The surface this nanobody covers on the NPR central domain-containing regulatory protein of Aegilops tauschii subsp. strangulata is a patch of helices and short loops, mixing hydrophobic side chains, charged ones and exposed backbone. All structures here are predictions, and each mutation's effect is computed from the modelled interface, not measured.

Target: LAPCHTCELCKQLAGMVEKASIEDVMKVLMASRKQDLHQLWNTCSHLVAKSGLPPEVLAKHLPLDVVAKIDDLRLKSSMSRRS

Starting nanobody: QVQLQESGGGSVQPGGSLTLSCAASGYSIRRLALGWFRQAPGKENEGVAAIGAGGGEATYADSVKGRFTISRDNAKDTVYLRMNSLKPEDTAIYYCASGVRSSLRPSDYDYWGQGTQVTVSS

The two are predicted to dock like this:
């Protein structure tokens, strides 16, 4: 499957993940890293961060370095609310 | 805090019907798989029904096929189990659960309710 380099296909995938199951969001998240699709990565990682799933649950489905990045997103969001 | 709360349990005669409800609070269930499980005294927790986030793919234990229907209402963050043609063998504590993947295995679920008793007796 050819890598996605066009805005139109990436826009379609982003629209699809906004309605997708968390399992499918995670699959697209991993594919976006492999294909270096930064906007899709940002969309999916924020969706996973908002899921409320704790790190031990995320680790069942995602590599630990990805789980750490999700945790960082949650921490940065929490820190910005403290002021 | 993520919470699941079952309701609708009770006592019924064989052949009767009940509908169980499970309301989620503290999070949206729209992206999650949902399931119903049951545990009878002295038995292991068993899967009864499961439904995916898309709502179109329901899976049932063989023992309840044709009698039970799982459904979900994402606007209300609620999952239902409609139980018809109840048998004494259906007597158990019923639990709802949510997780990443739809299945009848309890280990695939991460959030669990407290349970509601269903009793089917002569």
């Amino acid at each position: 499957l050819a890598p996605c380099h066009t805005c139109e296909l990436c826009k379609q995938l982003a629209g699809m993940v906004e309605k997708a199951s968390i399992e499918d969001v995670m699959k697209v998240l991993m594919a976006s890293r492999k294909q270096d699709l930064h906007q899709l990565w940002n969309t999916c990682s924020h969706l996973v961060a908002k899921s409320g799933l704790p790190p031990e649950v995320l680790a069942k489905h995602l590599p630990l370095d990805v789980v750490a990045k999700i945790d960082d997103l949650r921490l940065k969001s929490s820190m910005s609310r403290r002021s | 805090q993520v919470q699941l709360q079952e309701s609708g349990g009770g006592s019924v005669q064989p052949g009767g019907s009940l509908t169980l409800s499970c309301a989620a609070s503290g999070y949206s269930i729209r992206r999650l798989a949902l399931g119903w499980f049951r545990q009878a005294p002295g038995k292991e927790n068993e899967g009864v029904a499961a439904i995916g986030a898309g709502g179109g793919e329901a899976t049932y234990a063989d023992s309840v096929k044709g009698r039970f229907t799982i459904s979900r209402d994402n606007a209300k963050d609620t999952v239902y189990l409609r139980m018809n043609s109840l048998k004494p063998e259906d007597t158990a504590i019923y639990y709802c659960a949510s997780g990443v993947r739809s299945s009848l295995r309890p280990s695939d679920y991460d959030y669990w309710g407290q349970g509601t008793q269903v009793t089917v007796s002569s």

Numbering runs sequentially along each chain, not by an antibody scheme. At the start, the binder's CDR1 residues R30, R31 and L32 sit around target V17 to I22, while CDR3 reaches target E23 and the stretch from G52 to H61. All mutations are in the binder. Each variant is built on and compared with the template, meaning the best design so far.

R101F ranks far worse. Arginine lies against target E23, whereas phenylalanine leaves the complex without a reliable prediction. A bulky, nonpolar ring is probably a poor neighbor for that carboxylate.

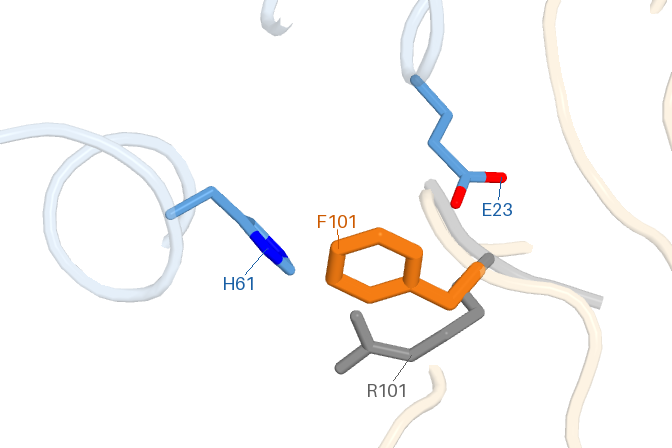
R101F beside target E23 and H61, with the old side chain gray, the new one orange and target residues blue. The close-ups each come from a single predicted structure, whose polar contacts are dashed; the text goes by what most predictions agree on, which may be fewer bonds.

V100L, next door in CDR3, is computed to be unfavorable. Valine nestles among target I22, E23, M26 and H61. With leucine the binder's placement becomes uncertain, which suggests that the longer side chain fits less well.

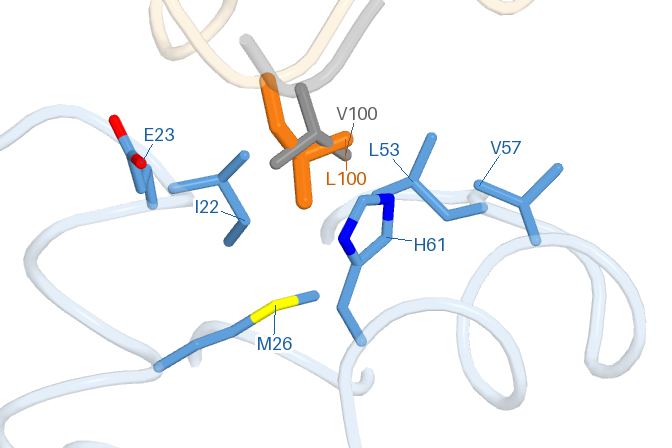
V100L among target I22, E23, M26 and H61.

Y111T ranks better and becomes the template. This CDR3 tyrosine hydrogen-bonds to the backbone of target G52 and leans on L53, while threonine makes no lasting contact. The contacts don't explain the gain.

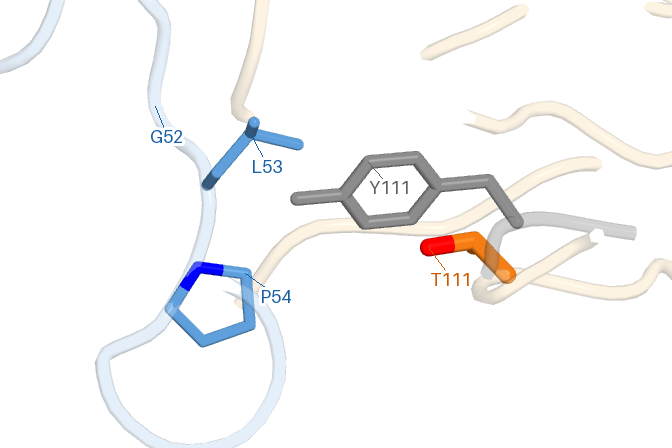
Y111T near target G52, L53 and P54.

With R30H, the design ranks worse. Arginine donates a hydrogen bond to the backbone of target E18. Histidine keeps no consistent contact, probably because it lacks the reach.

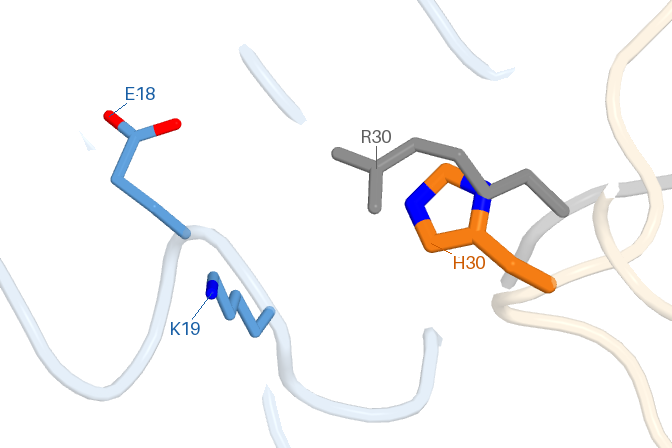
R30H beside target E18 and K19.

L32E is computed to be strongly unfavorable. Leucine rests on target I22 and L53, and the glutamate variant has no dependable docked position. Burying a charge against these hydrophobic side chains is the likely cost.

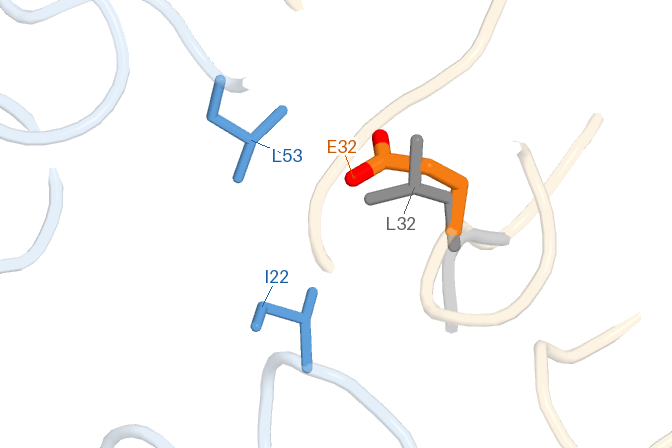
L32E laid onto the earlier design's pose, with target I22 and L53.

R101D ranks worse. In the current template, arginine forms a salt bridge with target E23, so aspartate plausibly turns attraction into repulsion. The binder shifts: its Y27 picks up target L47 and K50, but its V100 leaves target H61 and its D110 loses target V57 and K60.

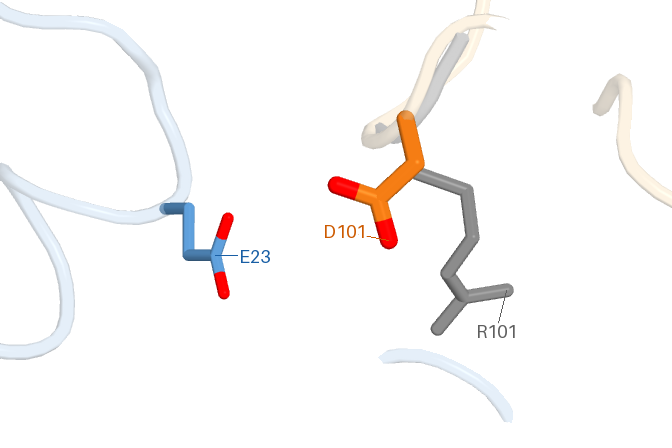
R101D beside target E23, with the old binder laid onto the new pose.

The L32A variant is computed to be unfavorable. Alanine no longer holds target I22 and L53, although binder R31 gains contact with target E18. Being nonpolar is apparently not enough here without the length to reach the patch.

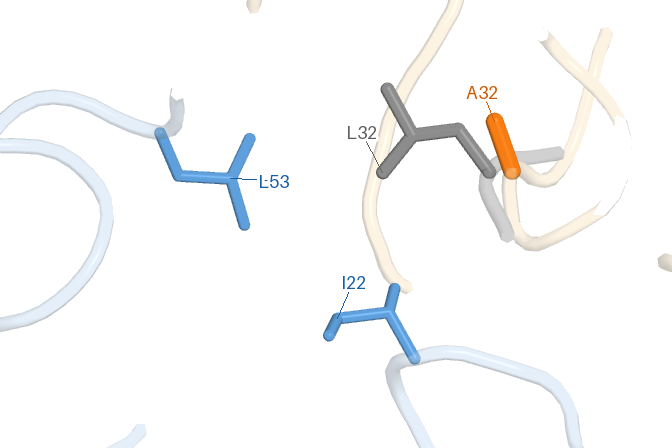
L32A facing target I22 and L53.

R31W ranks far worse. Arginine hydrogen-bonds to the backbone of target V17, E18 and A20, touches S21, I22 and L47, and pairs its main chain with that of I22. Tryptophan yields no trustworthy complex, perhaps because its double ring is too large for this niche at the end of a helix.

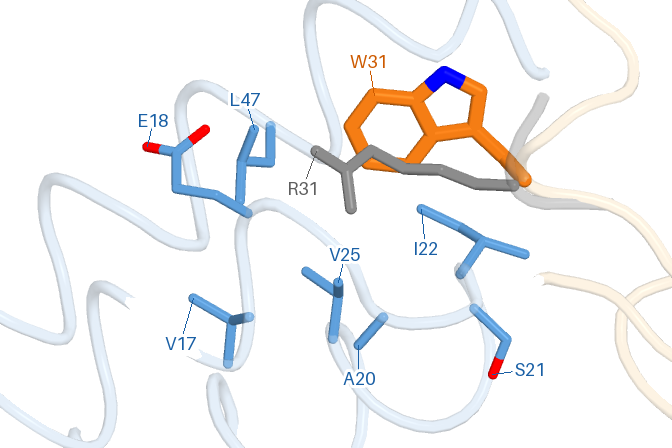
R31W among target V17, E18, A20, I22 and L47.

L32S ranks worse than the template. Leucine's contacts with target I22 and L53 disappear, as one might expect when a short, polar side chain faces a greasy surface.

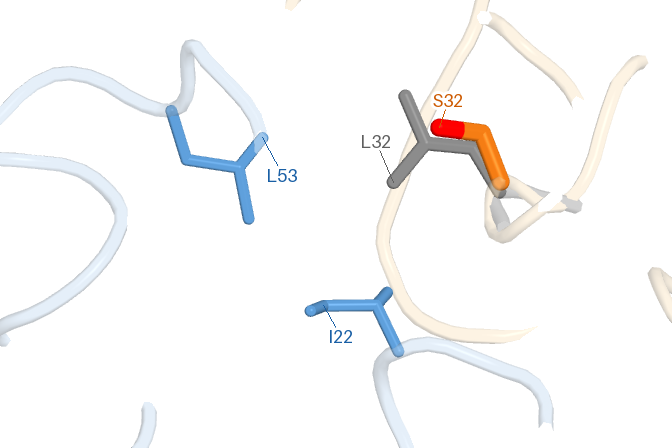
L32S opposite target I22 and L53.

Together, L32I and V100E are computed to be unfavorable. Isoleucine keeps leucine's contacts with target I22 and L53. Glutamate gives up valine's packing against target I22 and M26, lies against L53, V57 and H61, and hydrogen-bonds to H61, but brings its negative charge close to E23. Binder Y27 and S28 gain contacts, while binder D110 gains target P54 and loses its salt bridge with K60. Repulsion from E23 is a reasonable suspect, though neither mutation is tested alone.

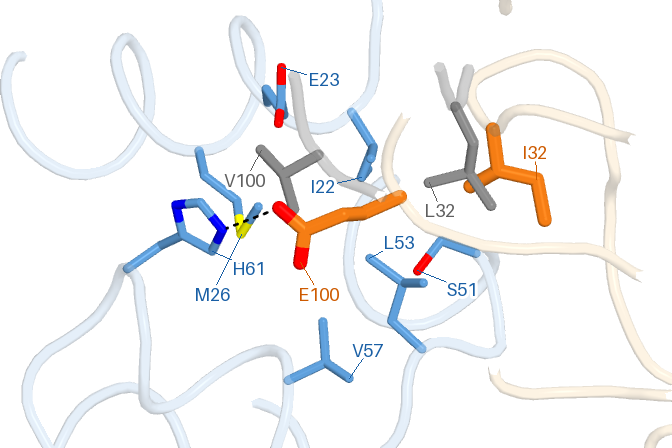
L32I and V100E with target I22, E23, L53, V57 and H61.

Y27F with D110S ranks better, and both join Y111T in the template. In CDR1, tyrosine only grazes target S51, whereas phenylalanine settles against S51 and G52. In CDR3, serine touches target P54 in place of aspartate's V57 contact and K60 salt bridge.

The neighbors adjust too. Binder S28 gains a main-chain hydrogen bond with target K50, L32 adds target S51, and V100 trades target H61 for L53, while R31 loses its bond to target E18. Closer seating along target K50 to P54 may outweigh the losses, but this variant cannot divide the credit.

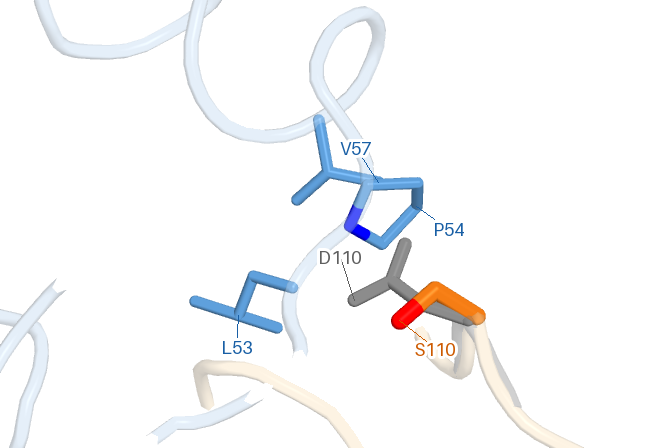
D110S near target L53, P54 and V57, with the old binder laid onto the new pose.

On this new template, V100L ranks worse. Valine contacts target I22, E23, M26 and L53. Leucine keeps E23 and L53 and reaches H61, but loses I22 and M26. The compact, branched shape of valine seems to suit the site better in both backgrounds.

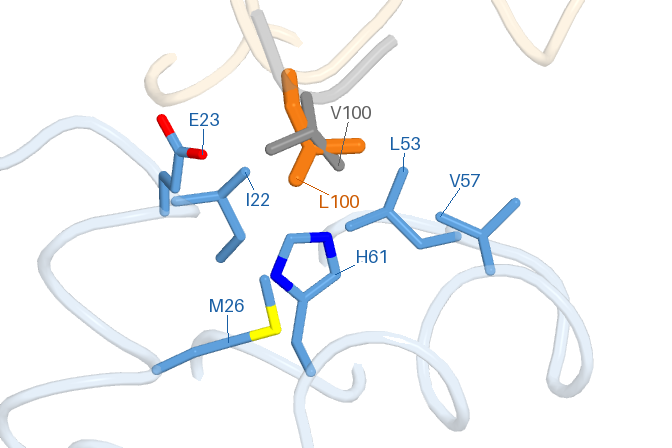
V100L surrounded by target I22, E23, M26, L53 and H61.

T111I is computed to be unfavorable. Threonine only brushes target G52, and isoleucine only brushes L53. Binder F27, however, loses target G52 as V100 regains target H61, so the cost may come indirectly from how the loops sit.

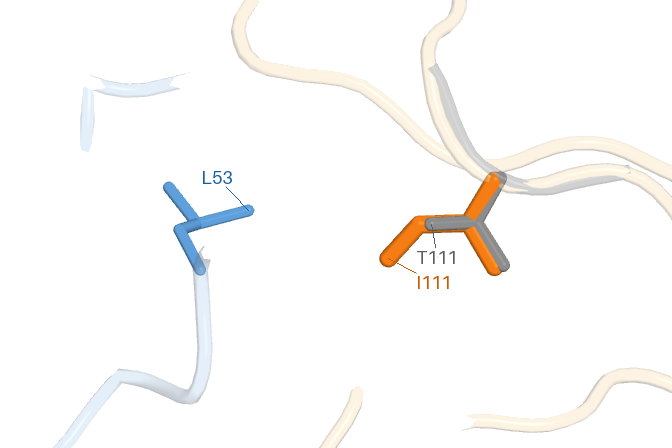
T111I near target L53, with the old binder laid onto the new pose.

The reversion S110D ranks worse. Aspartate touches target V57 instead of P54, without recovering the K60 salt bridge. Binder R31 and V100 regain target E18 and H61 respectively, but F27 comes off target S51 and G52, and S28 loses its bond to target K50. This isolates a contribution from serine, which probably helps CDR1 seat against the target loop.

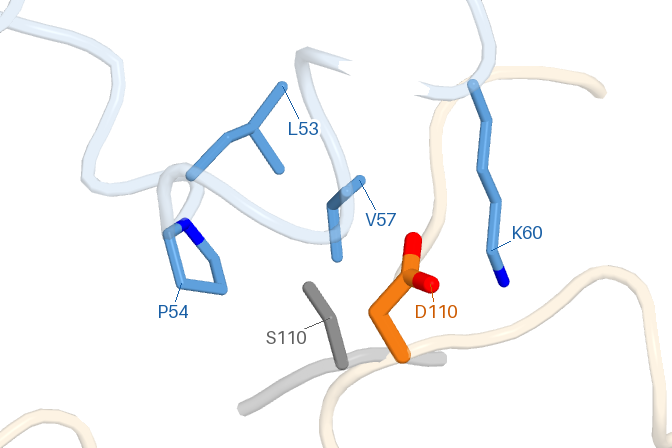
S110D with target L53, P54, V57 and K60.

L32S on the current template ranks far worse. Leucine now spans target I22, S51 and L53, while serine makes only glancing contact with S51. The penalty is larger than before, perhaps because this seating relies more on leucine to bridge the two target segments.

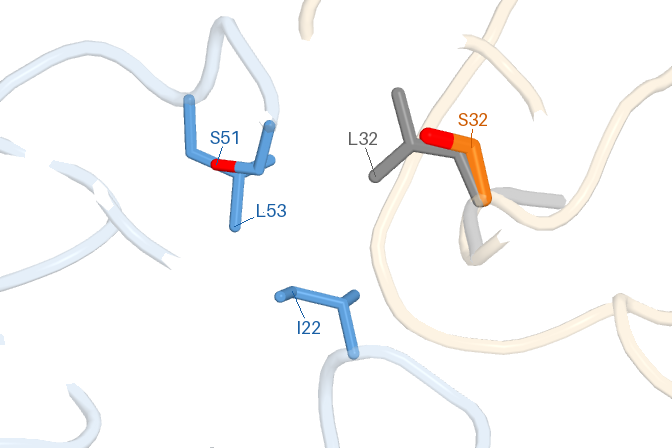
L32S facing target I22, S51 and L53.

The F27L mutation is computed to be strongly unfavorable. Leucine keeps target S51 but loses G52. Binder S28 also loses its bond to target K50, and L32 parts from target S51 and L53. A flat ring probably lies over the glycine backbone better than a branched chain does, steadying the rest of CDR1.

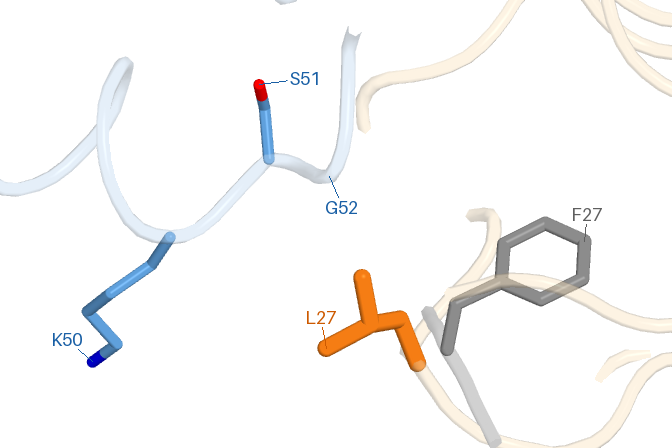
F27L beside target K50, S51 and G52, with the old binder laid onto the new pose.

R31H ranks better and is kept. Histidine retains the hydrogen bond to the backbone of target A20, the main-chain pairing with I22, and packing against I22 and L47. It gives up V17 and S21 and adds V25. Elsewhere, binder V100 loses target M26 and S110 loses target P54. A small polar ring may fill this partly hydrophobic niche more snugly while still supplying a hydrogen bond.

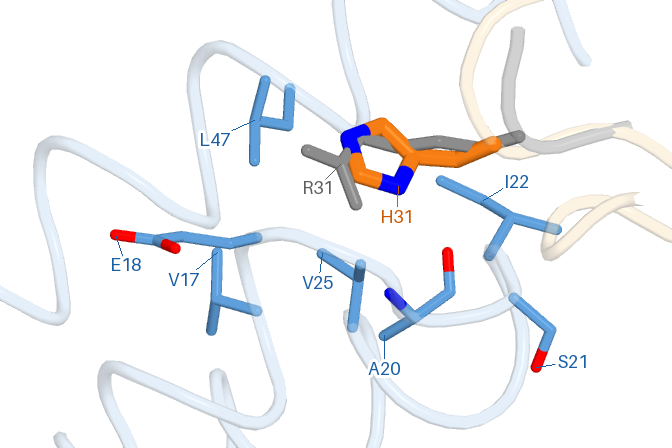
R31H among target V17, A20, I22, V25 and L47.

The best design overall carries Y27F, R31H, D110S and Y111T. It ranks far better than the starting nanobody, and its interface is predicted with confidence.

Final nanobody: QVQLQESGGGSVQPGGSLTLSCAASGFSIRHLALGWFRQAPGKENEGVAAIGAGGGEATYADSVKGRFTISRDNAKDTVYLRMNSLKPEDTAIYYCASGVRSSLRPSDYSTWGQGTQVTVSS

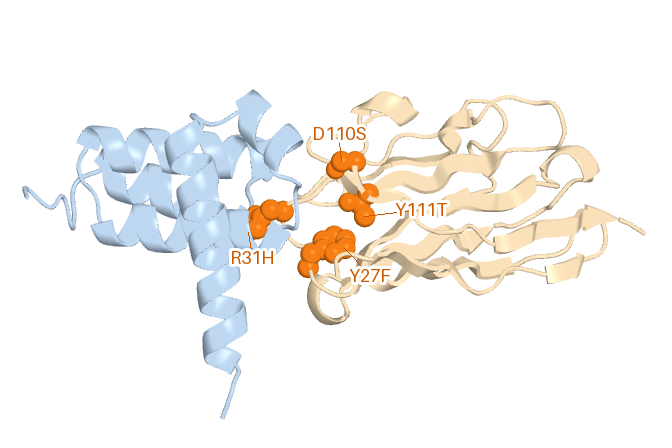
The whole final complex, with the target pale blue, the binder pale orange and side chains that differ from the start as orange spheres.

For this target, the predictions favor a CDR1 that combines hydrophobic packing with hydrogen bonds to backbone. That means phenylalanine at binder position 27 over target S51 and G52, the main chain of 28 paired with target K50, and a long donor such as arginine at 30 reaching target E18. Position 31 does best with a compact, hydrogen-bonding ring by target A20, V25 and L47, and 32 with a leucine-sized hydrophobe across target I22 and L53.

In CDR3, they favor valine at 100, arginine at 101 opposite target E23, and small polar residues at 110 and 111, even at the price of some direct contacts. They argue against acidic side chains near E23, a small or charged residue at 32, leucine at 27 or 100, and bulky aromatics such as tryptophan at 31 or phenylalanine at 101.